The starting design is a 67-residue helical minibinder: QLARVSDEELAADPDKQREHGAYFAEQYRKVHGHQMPDEELFDSAVNMAKHNPKKFWEILEKLLAAQ

Its target is a TlpA family protein disulfide reductase: MKRCFLILAWVVLVGCERPVFEVVGGSGFSDSDLKDRWLVINYWATWCGPCITEIPEFNEIHHNPRSDLIVLGVNFDAPSERSTQQADLEKMKIEFPVVIQDPAVRFGYDVPSVLPTTVIVRPDGTIAAQLVGPQTKASVMQVIGAPLVSG

The two are predicted to dock like this:
Amino acid sequence: MKRCFLILAWVVLVGCERPVFEVVGGSGFSDSDLKDRWLVINYWATWCGPCITEIPEFNEIHHNPRSDLIVLGVNFDAPSERSTQQADLEKMKIEFPVVIQDPAVRFGYDVPSVLPTTVIVRPDGTIAAQLVGPQTKASVMQVIGAPLVSG
Amino acid sequence: QLARVSDEELAADPDKQREHGAYFAEQYRKVHGHQMPDEELFDSAVNMAKHNPKKFWEILEKLLAAQ
Repeated sequence: MKRCFLILAWVVLVGCERPVFEVVGGSGFSDSDLKDRWLVINYWATWCGPCITEIPEFNEIHHNPRSDLIVLGVNFDAPSERSTQQADLEKMKIEFPVVIQDPAVRFGYDVPSVLPTTVIVRPDGTIAAQLVGPQTKASVMQVIGAPLVSG
Repeated sequence: QLARVSDEELAADPDKQREHGAYFAEQYRKVHGHQMPDEELFDSAVNMAKHNPKKFWEILEKLLAAQ
């Protein structure tokens, strides 16, 4: 009697939160996932040679665990097909999450006009920097003021 | 000053890509200054014109409006 109804009601309550960013081939990000974190947002395209050169630096940031920092990729071309989004990130050898919705709308910054561009968002949601051209782990961490000294 | 061409013509014609890419780069510098080396900016603009002319025109219009 109550067990089936309670299970269905519980499942509905738990599963109702929608992500604010859907991730290509993965779980999305909710507001609570992003809260109080630095966002390192990397804009790229398959036709962008310098993007290919810098992507290993962002893979390194992603794999170096910091609980207060998330790397997000954005496919500048924004292809509508998920299979295309997946093929593009594999071609570029991207290992960080690639989001489908452009974060510029949520955070109120101007969409990049050229590639590569890296946008750094503070934990309070304000824009720390919009870095035009290829970046390194060191250049990104310098903007964050993250203690390179702790590494 | 530079006459707009269709998305299809821009994507297909290398001379149009370079001509409009140079114009795009000029407008970018008027709005944003020198944030990247001129050759990298030009190459980015030319590649965008070729591979995503719709986005190219959208951004160019925003650059013009910002002046």

Every structure and binding outcome described here is a computational prediction, not a measurement.

The binder sits mostly against target loops. From its helix 3, Asn47, Met48 and His51 gather around target Trp47, Met48 also meets target Phe76, and Ser44 hydrogen-bonds to the backbone of target Leu115. In the next loop, binder Asn52 hydrogen-bonds to target Asp77. Binder helix 4 lays Lys55 and Ile59 against target Phe76, with Ile59 also touching target Ser113. From helix 2, binder Tyr28 rests on target Ser113 and Val114. In the loop after it, Gln35 and Met36 meet Val132 on a target strand, and Met36 also reaches target Val114.

Versus the starting design, M48A is predicted to bind far worse. Binder Met48 spans target Trp47 and Phe76, whereas alanine reaches only the tryptophan. A long, flexible, nonpolar side chain fits well against aromatic rings, and cutting it to a methyl group probably leaves a hollow between them. The starting sequence remains the working design, the best so far and the base for the next mutation.

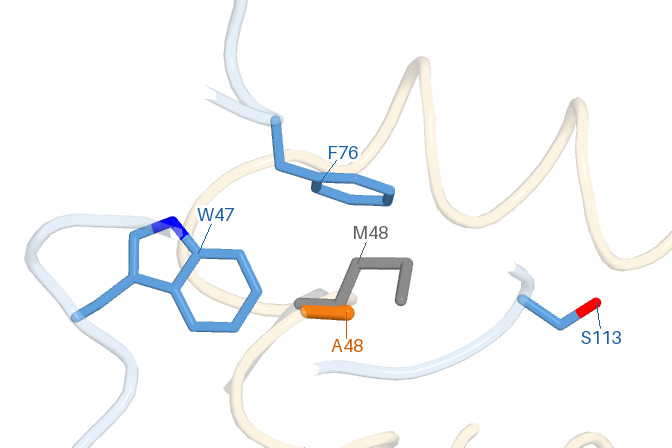
M48A, with the old side chain in gray, the new one in orange, and target Trp47, Phe76 and Ser113 in blue. Only one of the repeated predictions is pictured each time, with dashes for its possible hydrogen bonds; a bond that most other predictions lack is treated as absent in the text.

For Q35L, predicted binding to the target is steady. In the binder loop, glutamine and leucine both lean on target Val132. Leucine is the more natural chemical partner for valine, but the added hydrophobicity seems to earn nothing here. Gln35 stays.

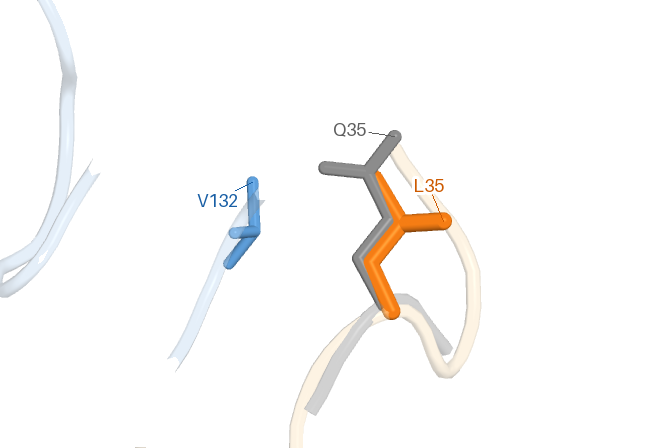
Q35L beside target Val132.

The N47Q mutant looks like an improvement in the predictions. This helix 3 residue of the binder lies against target Trp47 before and after. Glutamine keeps the amide and adds a methylene, which may let it settle more comfortably on the indole ring. N47Q enters the working design.

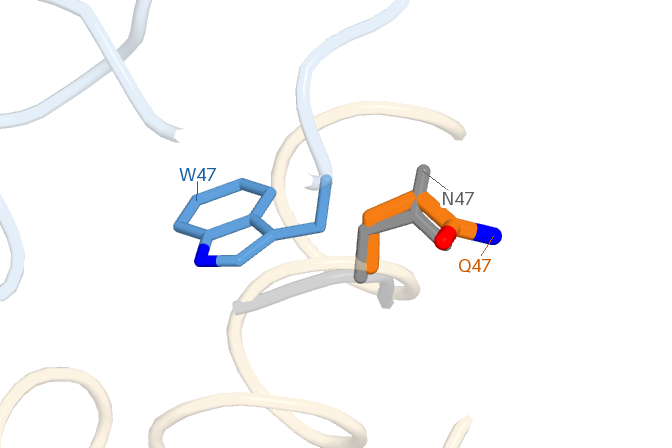
N47Q beside target Trp47.

The E61D variant's computed affinity probably stays level with the working design. Neither acid makes a lasting contact with the target from this spot on binder helix 4, so shortening the side chain while keeping its charge has little to disturb. Glu61 is retained.

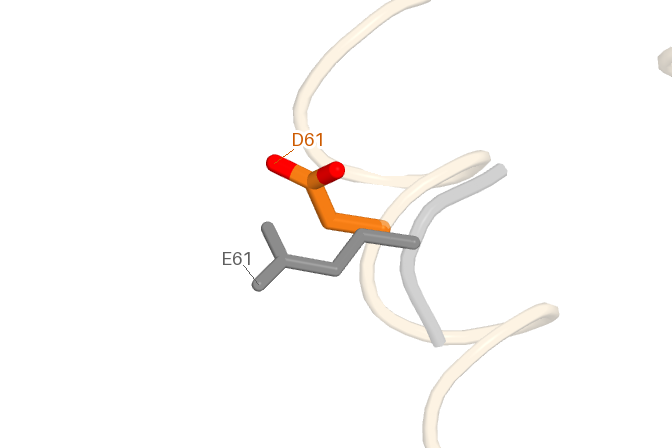
E61D, with no target residue near enough to draw.

Here M36F lowers predicted binding. In the binder loop, phenylalanine keeps methionine's contacts with target Val114 and Val132 and adds Leu115 and Gly133, but neighboring binder Gln35 comes off target Val132. The bulky ring may fit only by displacing the loop, so touching more of the target need not mean fitting it better. Met36 stays.

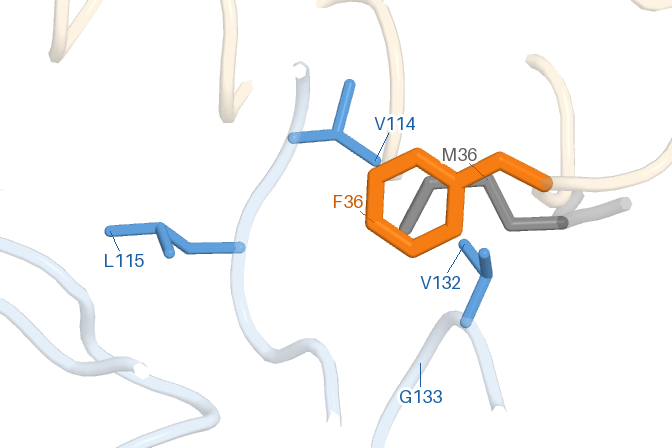
M36F with target Val114, Leu115, Val132 and Gly133.

The Y28F mutant is classed as affinity-neutral in the predictions. With or without its hydroxyl, the ring on binder helix 2 covers target Ser113 and Val114. This suggests that the hydroxyl adds little to the contact. The working design keeps Tyr28.

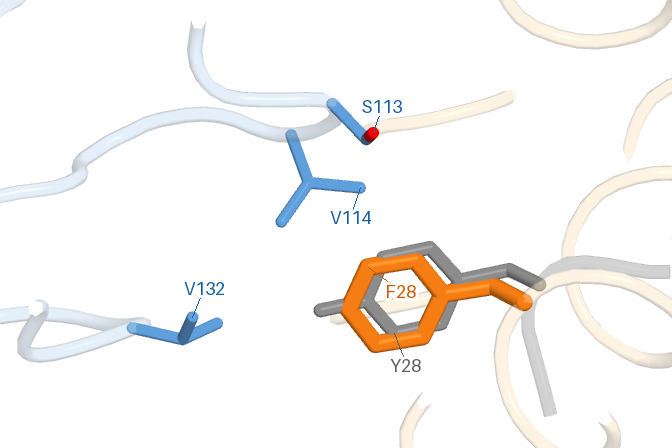
Y28F with target Ser113, Val114 and Val132.

Versus the working design, M36R is expected to bind worse. Arginine still touches target Val132 and gains a hydrogen bond to the backbone of target Leu115, but gives up methionine's contact with target Val114. Fitting a larger, charged group among these nonpolar residues probably costs more than the hydrogen bond returns. The mutation is dropped.

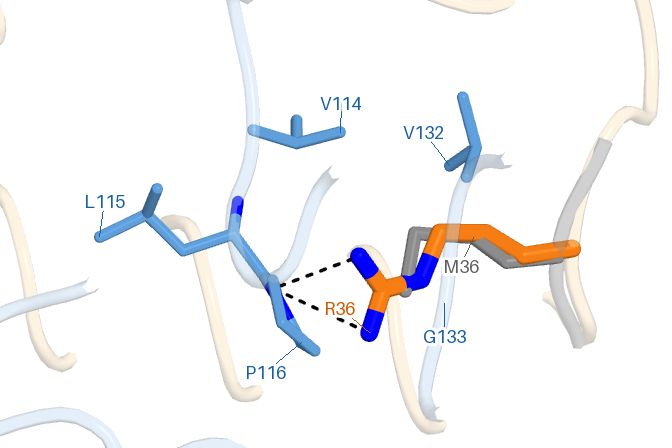
M36R with target Val114, Leu115, Pro116, Val132 and Gly133.

For P14E, modelled binding is steady. Position 14, on binder helix 2, has no persistent target contact as either residue. Trading a rigid proline for a flexible acid is a big chemical change, but it apparently happens too far from the interface to matter. Pro14 remains.

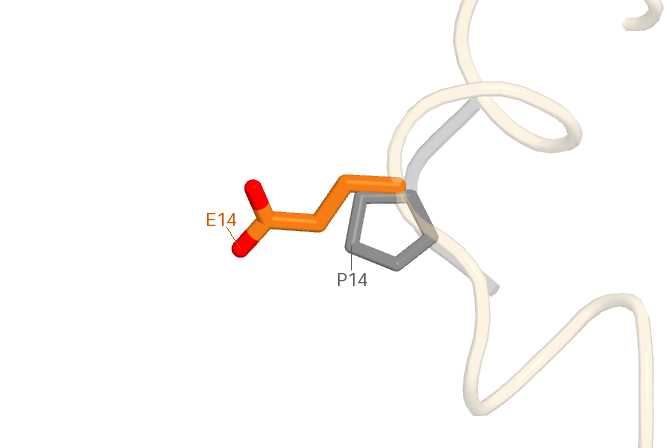
P14E, with no target residue close enough to show.

Honestly, the Q35P mutant looks like a wash in the predictions. Proline takes over glutamine's contact with target Val132, while adjacent binder Met36 loses touch with target Val114. Proline restricts the backbone and may reshape the loop a little, at no evident net cost. It is not carried forward.

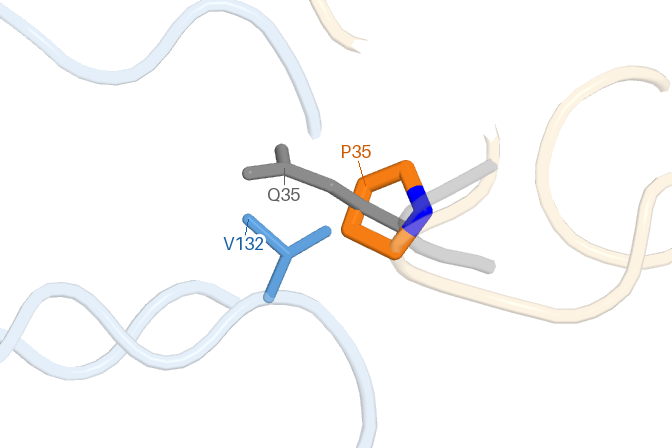
Q35P beside target Val132.

The L63A variant's predicted affinity probably sinks below that of the working design. Leu63, on binder helix 4, only grazes target Ser113, and alanine has no stable contact. A turn away, binder Ile59 also loses its contact with target Phe76. Leucine may therefore act as a support, holding neighboring interface residues in position. Leu63 is kept.

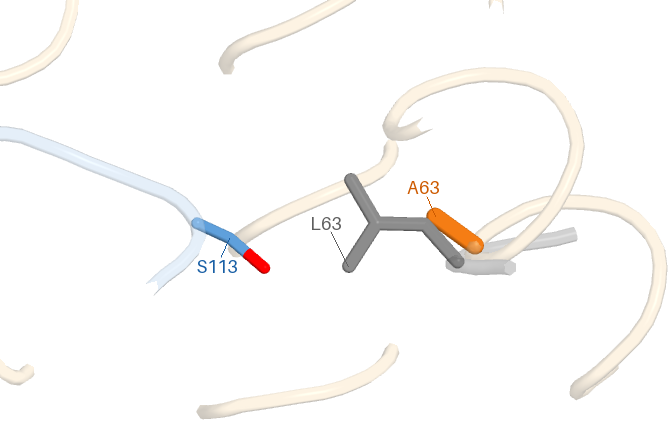
L63A near target Ser113.

Here Q35F lowers computed binding. Phenylalanine rests on target Val132 just as glutamine does, so the contacts do not explain the drop. Since leucine and proline are both tolerated, one possibility is that an aromatic ring is too large for this part of the binder loop. Gln35 stays.

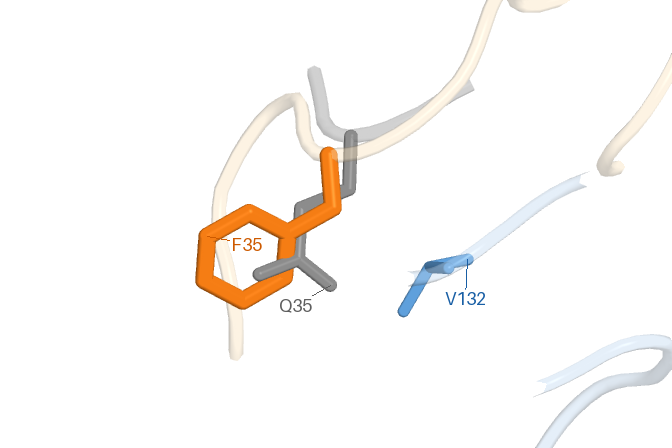
Q35F beside target Val132.

For the H51N mutant, the predicted classification is affinity-neutral. Asparagine preserves histidine's contact with target Trp47 from the end of binder helix 3. Both side chains carry a flat, polar group, which may be why one can stand in for the other. The working design keeps His51.

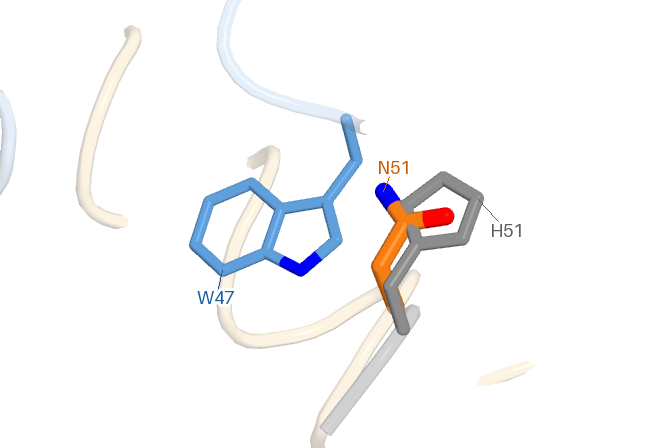
H51N beside target Trp47.

Versus the working design, H51I is predicted to bind far worse. Isoleucine still meets target Trp47, but binder Ser44 loses its hydrogen bond to the backbone of target Leu115, and binder Met48 parts from target Phe76. Unlike histidine and asparagine, isoleucine branches right next to the backbone. That shape may shift how helix 3 sits and loosen contacts along it. The mutation is set aside.

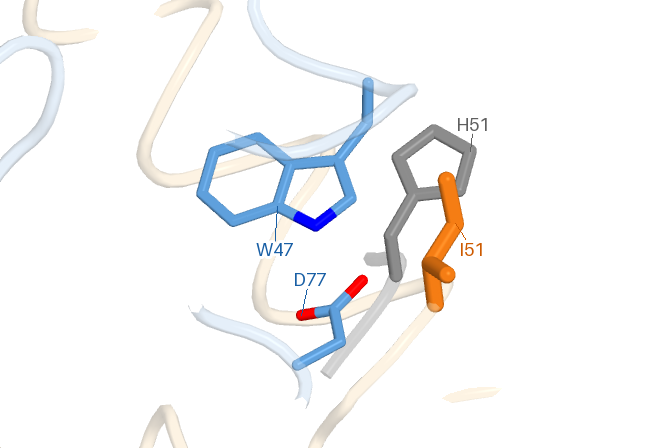
H51I with target Trp47 and Asp77.

For Q47F, predicted binding is much lower. Binder Gln47 lies against target Trp47, but the phenylalanine variant cannot be placed on the target with confidence, so its contacts are unknown. A site that takes asparagine and prefers glutamine may lack room for a rigid ring. Gln47 remains.

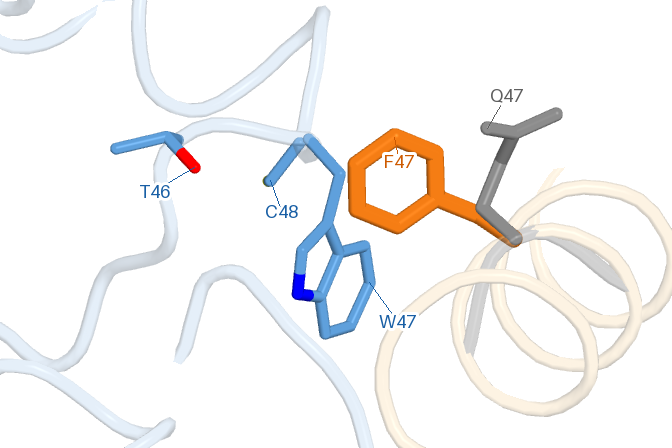
Q47F laid onto the earlier design's pose, with target Thr46, Trp47 and Cys48.

The E40M mutant looks like an improvement in modelled binding. Glu40, on binder helix 3, only brushes target Pro134, while methionine settles against both Pro50 and Pro134 of the target. Proline rings offer nonpolar surface that probably suits methionine better than a carboxylate. The gain comes even though binder Met36 slips off target Val114. E40M joins N47Q in the working design.

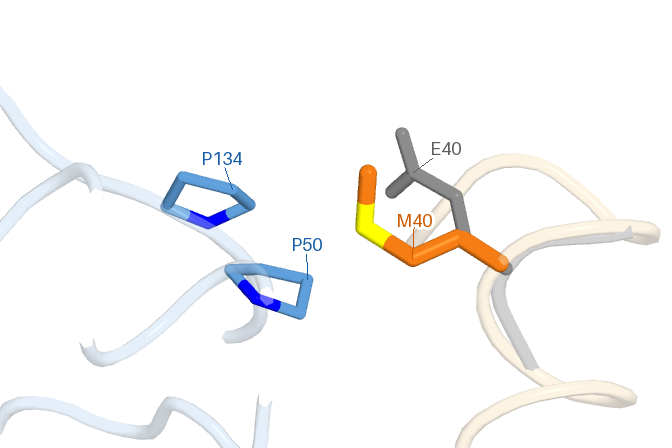
E40M with target Pro50 and Pro134.

The S44F variant's computed affinity probably rises above that of the working design. Serine's hydrogen bond to the backbone of target Leu115 is gone, and the ring instead reaches from binder helix 3 to target Trp47, Phe76, Val114 and Leu115. It appears to fill a hydrophobic recess that serine leaves mostly empty, more than repaying the lost bond. S44F is carried forward with N47Q and E40M.

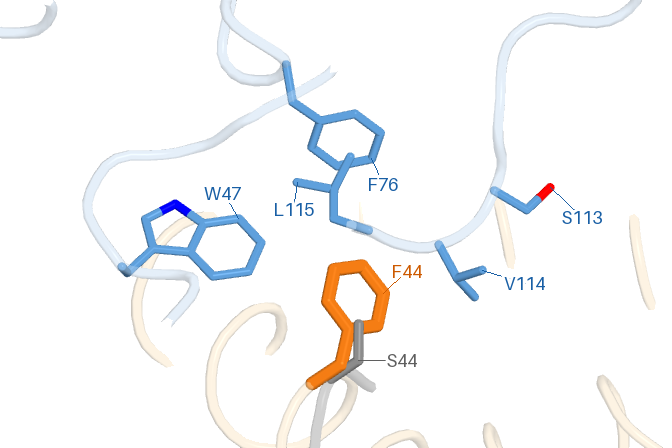
S44F with target Trp47, Phe76, Ser113, Val114 and Leu115.

Here F44N keeps predicted binding steady. Asparagine no longer reaches target Trp47 or Phe76, but it stays against target Val114 and Leu115 and hydrogen-bonds to the Leu115 backbone. Binder Asn52 also gains packing against target Asp77. Combining a bond like serine's with part of phenylalanine's packing seems to be an equally good way to occupy the site. The working design keeps Phe44.

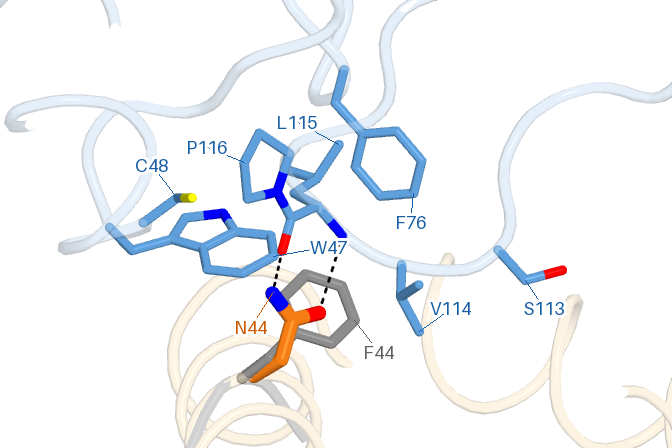
F44N with target Trp47, Cys48, Phe76, Ser113, Val114, Leu115 and Pro116.

The M36Q mutant is classed as affinity-neutral by prediction. In this working design binder Met36 touches only target Val132, and glutamine does the same. Elsewhere, binder Lys55 gains a hydrogen bond to the backbone of target Phe76. Glutamine is uncharged and close to methionine in size, which may be why it is tolerated, although phenylalanine and arginine were tried on an earlier background. Met36 stays.

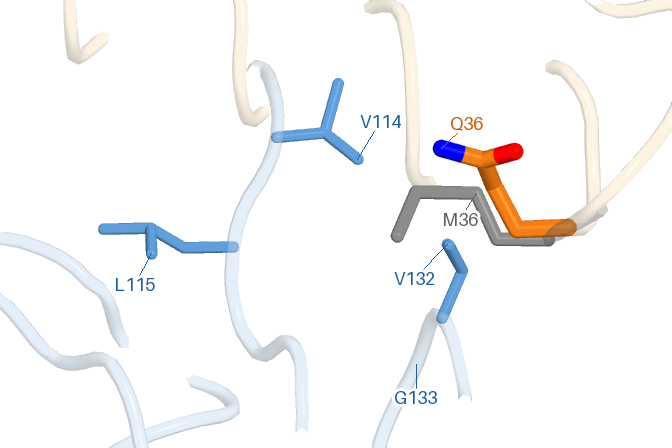
M36Q with target Val114, Leu115, Val132 and Gly133.

Versus the working design, K55Y is expected to bind far worse. Lys55, on binder helix 4, lies against target Phe76, and the tyrosine variant yields no reliable bound arrangement to compare with it. Lysine can lay its slender carbon chain on a ring while leaving its charge in water, and a broad, stiff tyrosine may not fit the same space. Lys55 is retained.

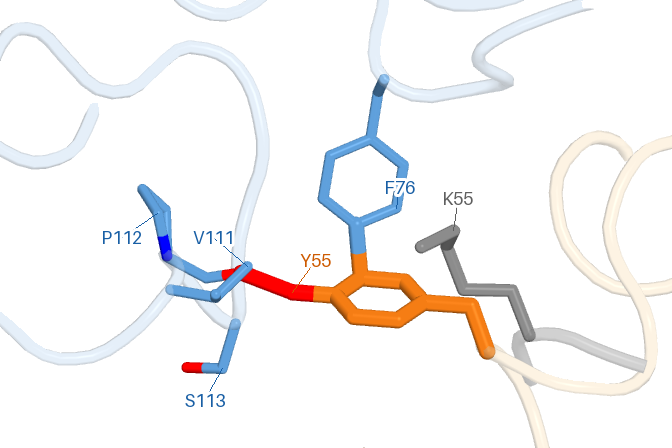
K55Y laid onto the earlier design's pose, with target Phe76, Val111, Pro112 and Ser113.

The best design of the series carries E40M, S44F and N47Q. It is predicted to bind far better than the start, with a confidently modelled interface. Its sequence is: QLARVSDEELAADPDKQREHGAYFAEQYRKVHGHQMPDEMLFDFAVQMAKHNPKKFWEILEKLLAAQ

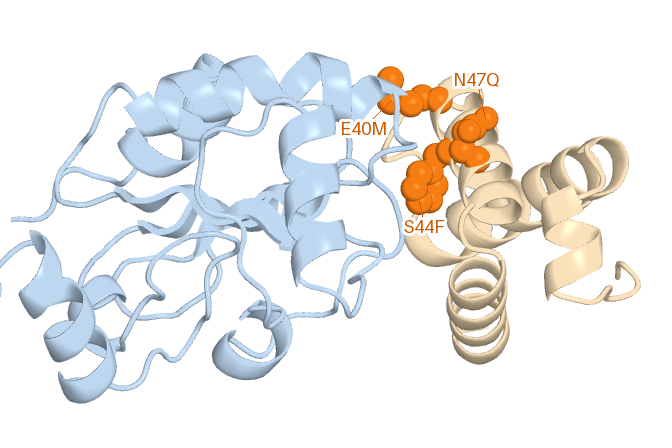
The whole final complex, with the target in pale blue, the binder in pale orange, and the side chains changed by E40M, S44F and N47Q as orange spheres.

Against this target, the predictions favor a binder whose helix 3 fits closely against target Trp47 and Phe76 and the loop holding Val114 and Leu115. Binder position 48 needs reach, with methionine spanning both aromatic rings. Position 44 does best with a side chain that packs against target Val114 and Leu115, either phenylalanine, which also meets the aromatics, or asparagine, which adds a backbone hydrogen bond. At binder position 40, nonpolar methionine suits target Pro50 and Pro134 better than glutamate. Around the target tryptophan, flat polar groups are favored: glutamine at binder position 47, and histidine or asparagine at 51.

Around that core, the favored binder keeps Asn52 bonded to target Asp77, Lys55 and Ile59 on target Phe76, and Leu63 as a likely support. Either tyrosine or phenylalanine at binder position 28 covers target Ser113 and Val114. The binder loop over target Val132 accepts uncharged residues of moderate size, namely glutamine, leucine or proline at 35 and methionine or glutamine at 36.

The predictions disfavor trimming binder Met48 or Leu63 to alanine, placing isoleucine at 51 or arginine at 36, and introducing the aromatic rings tried at 35, 36, 47 and 55. Added bulk is favored where the target appears to have nonpolar surface left uncovered, as it does opposite binder positions 40 and 44.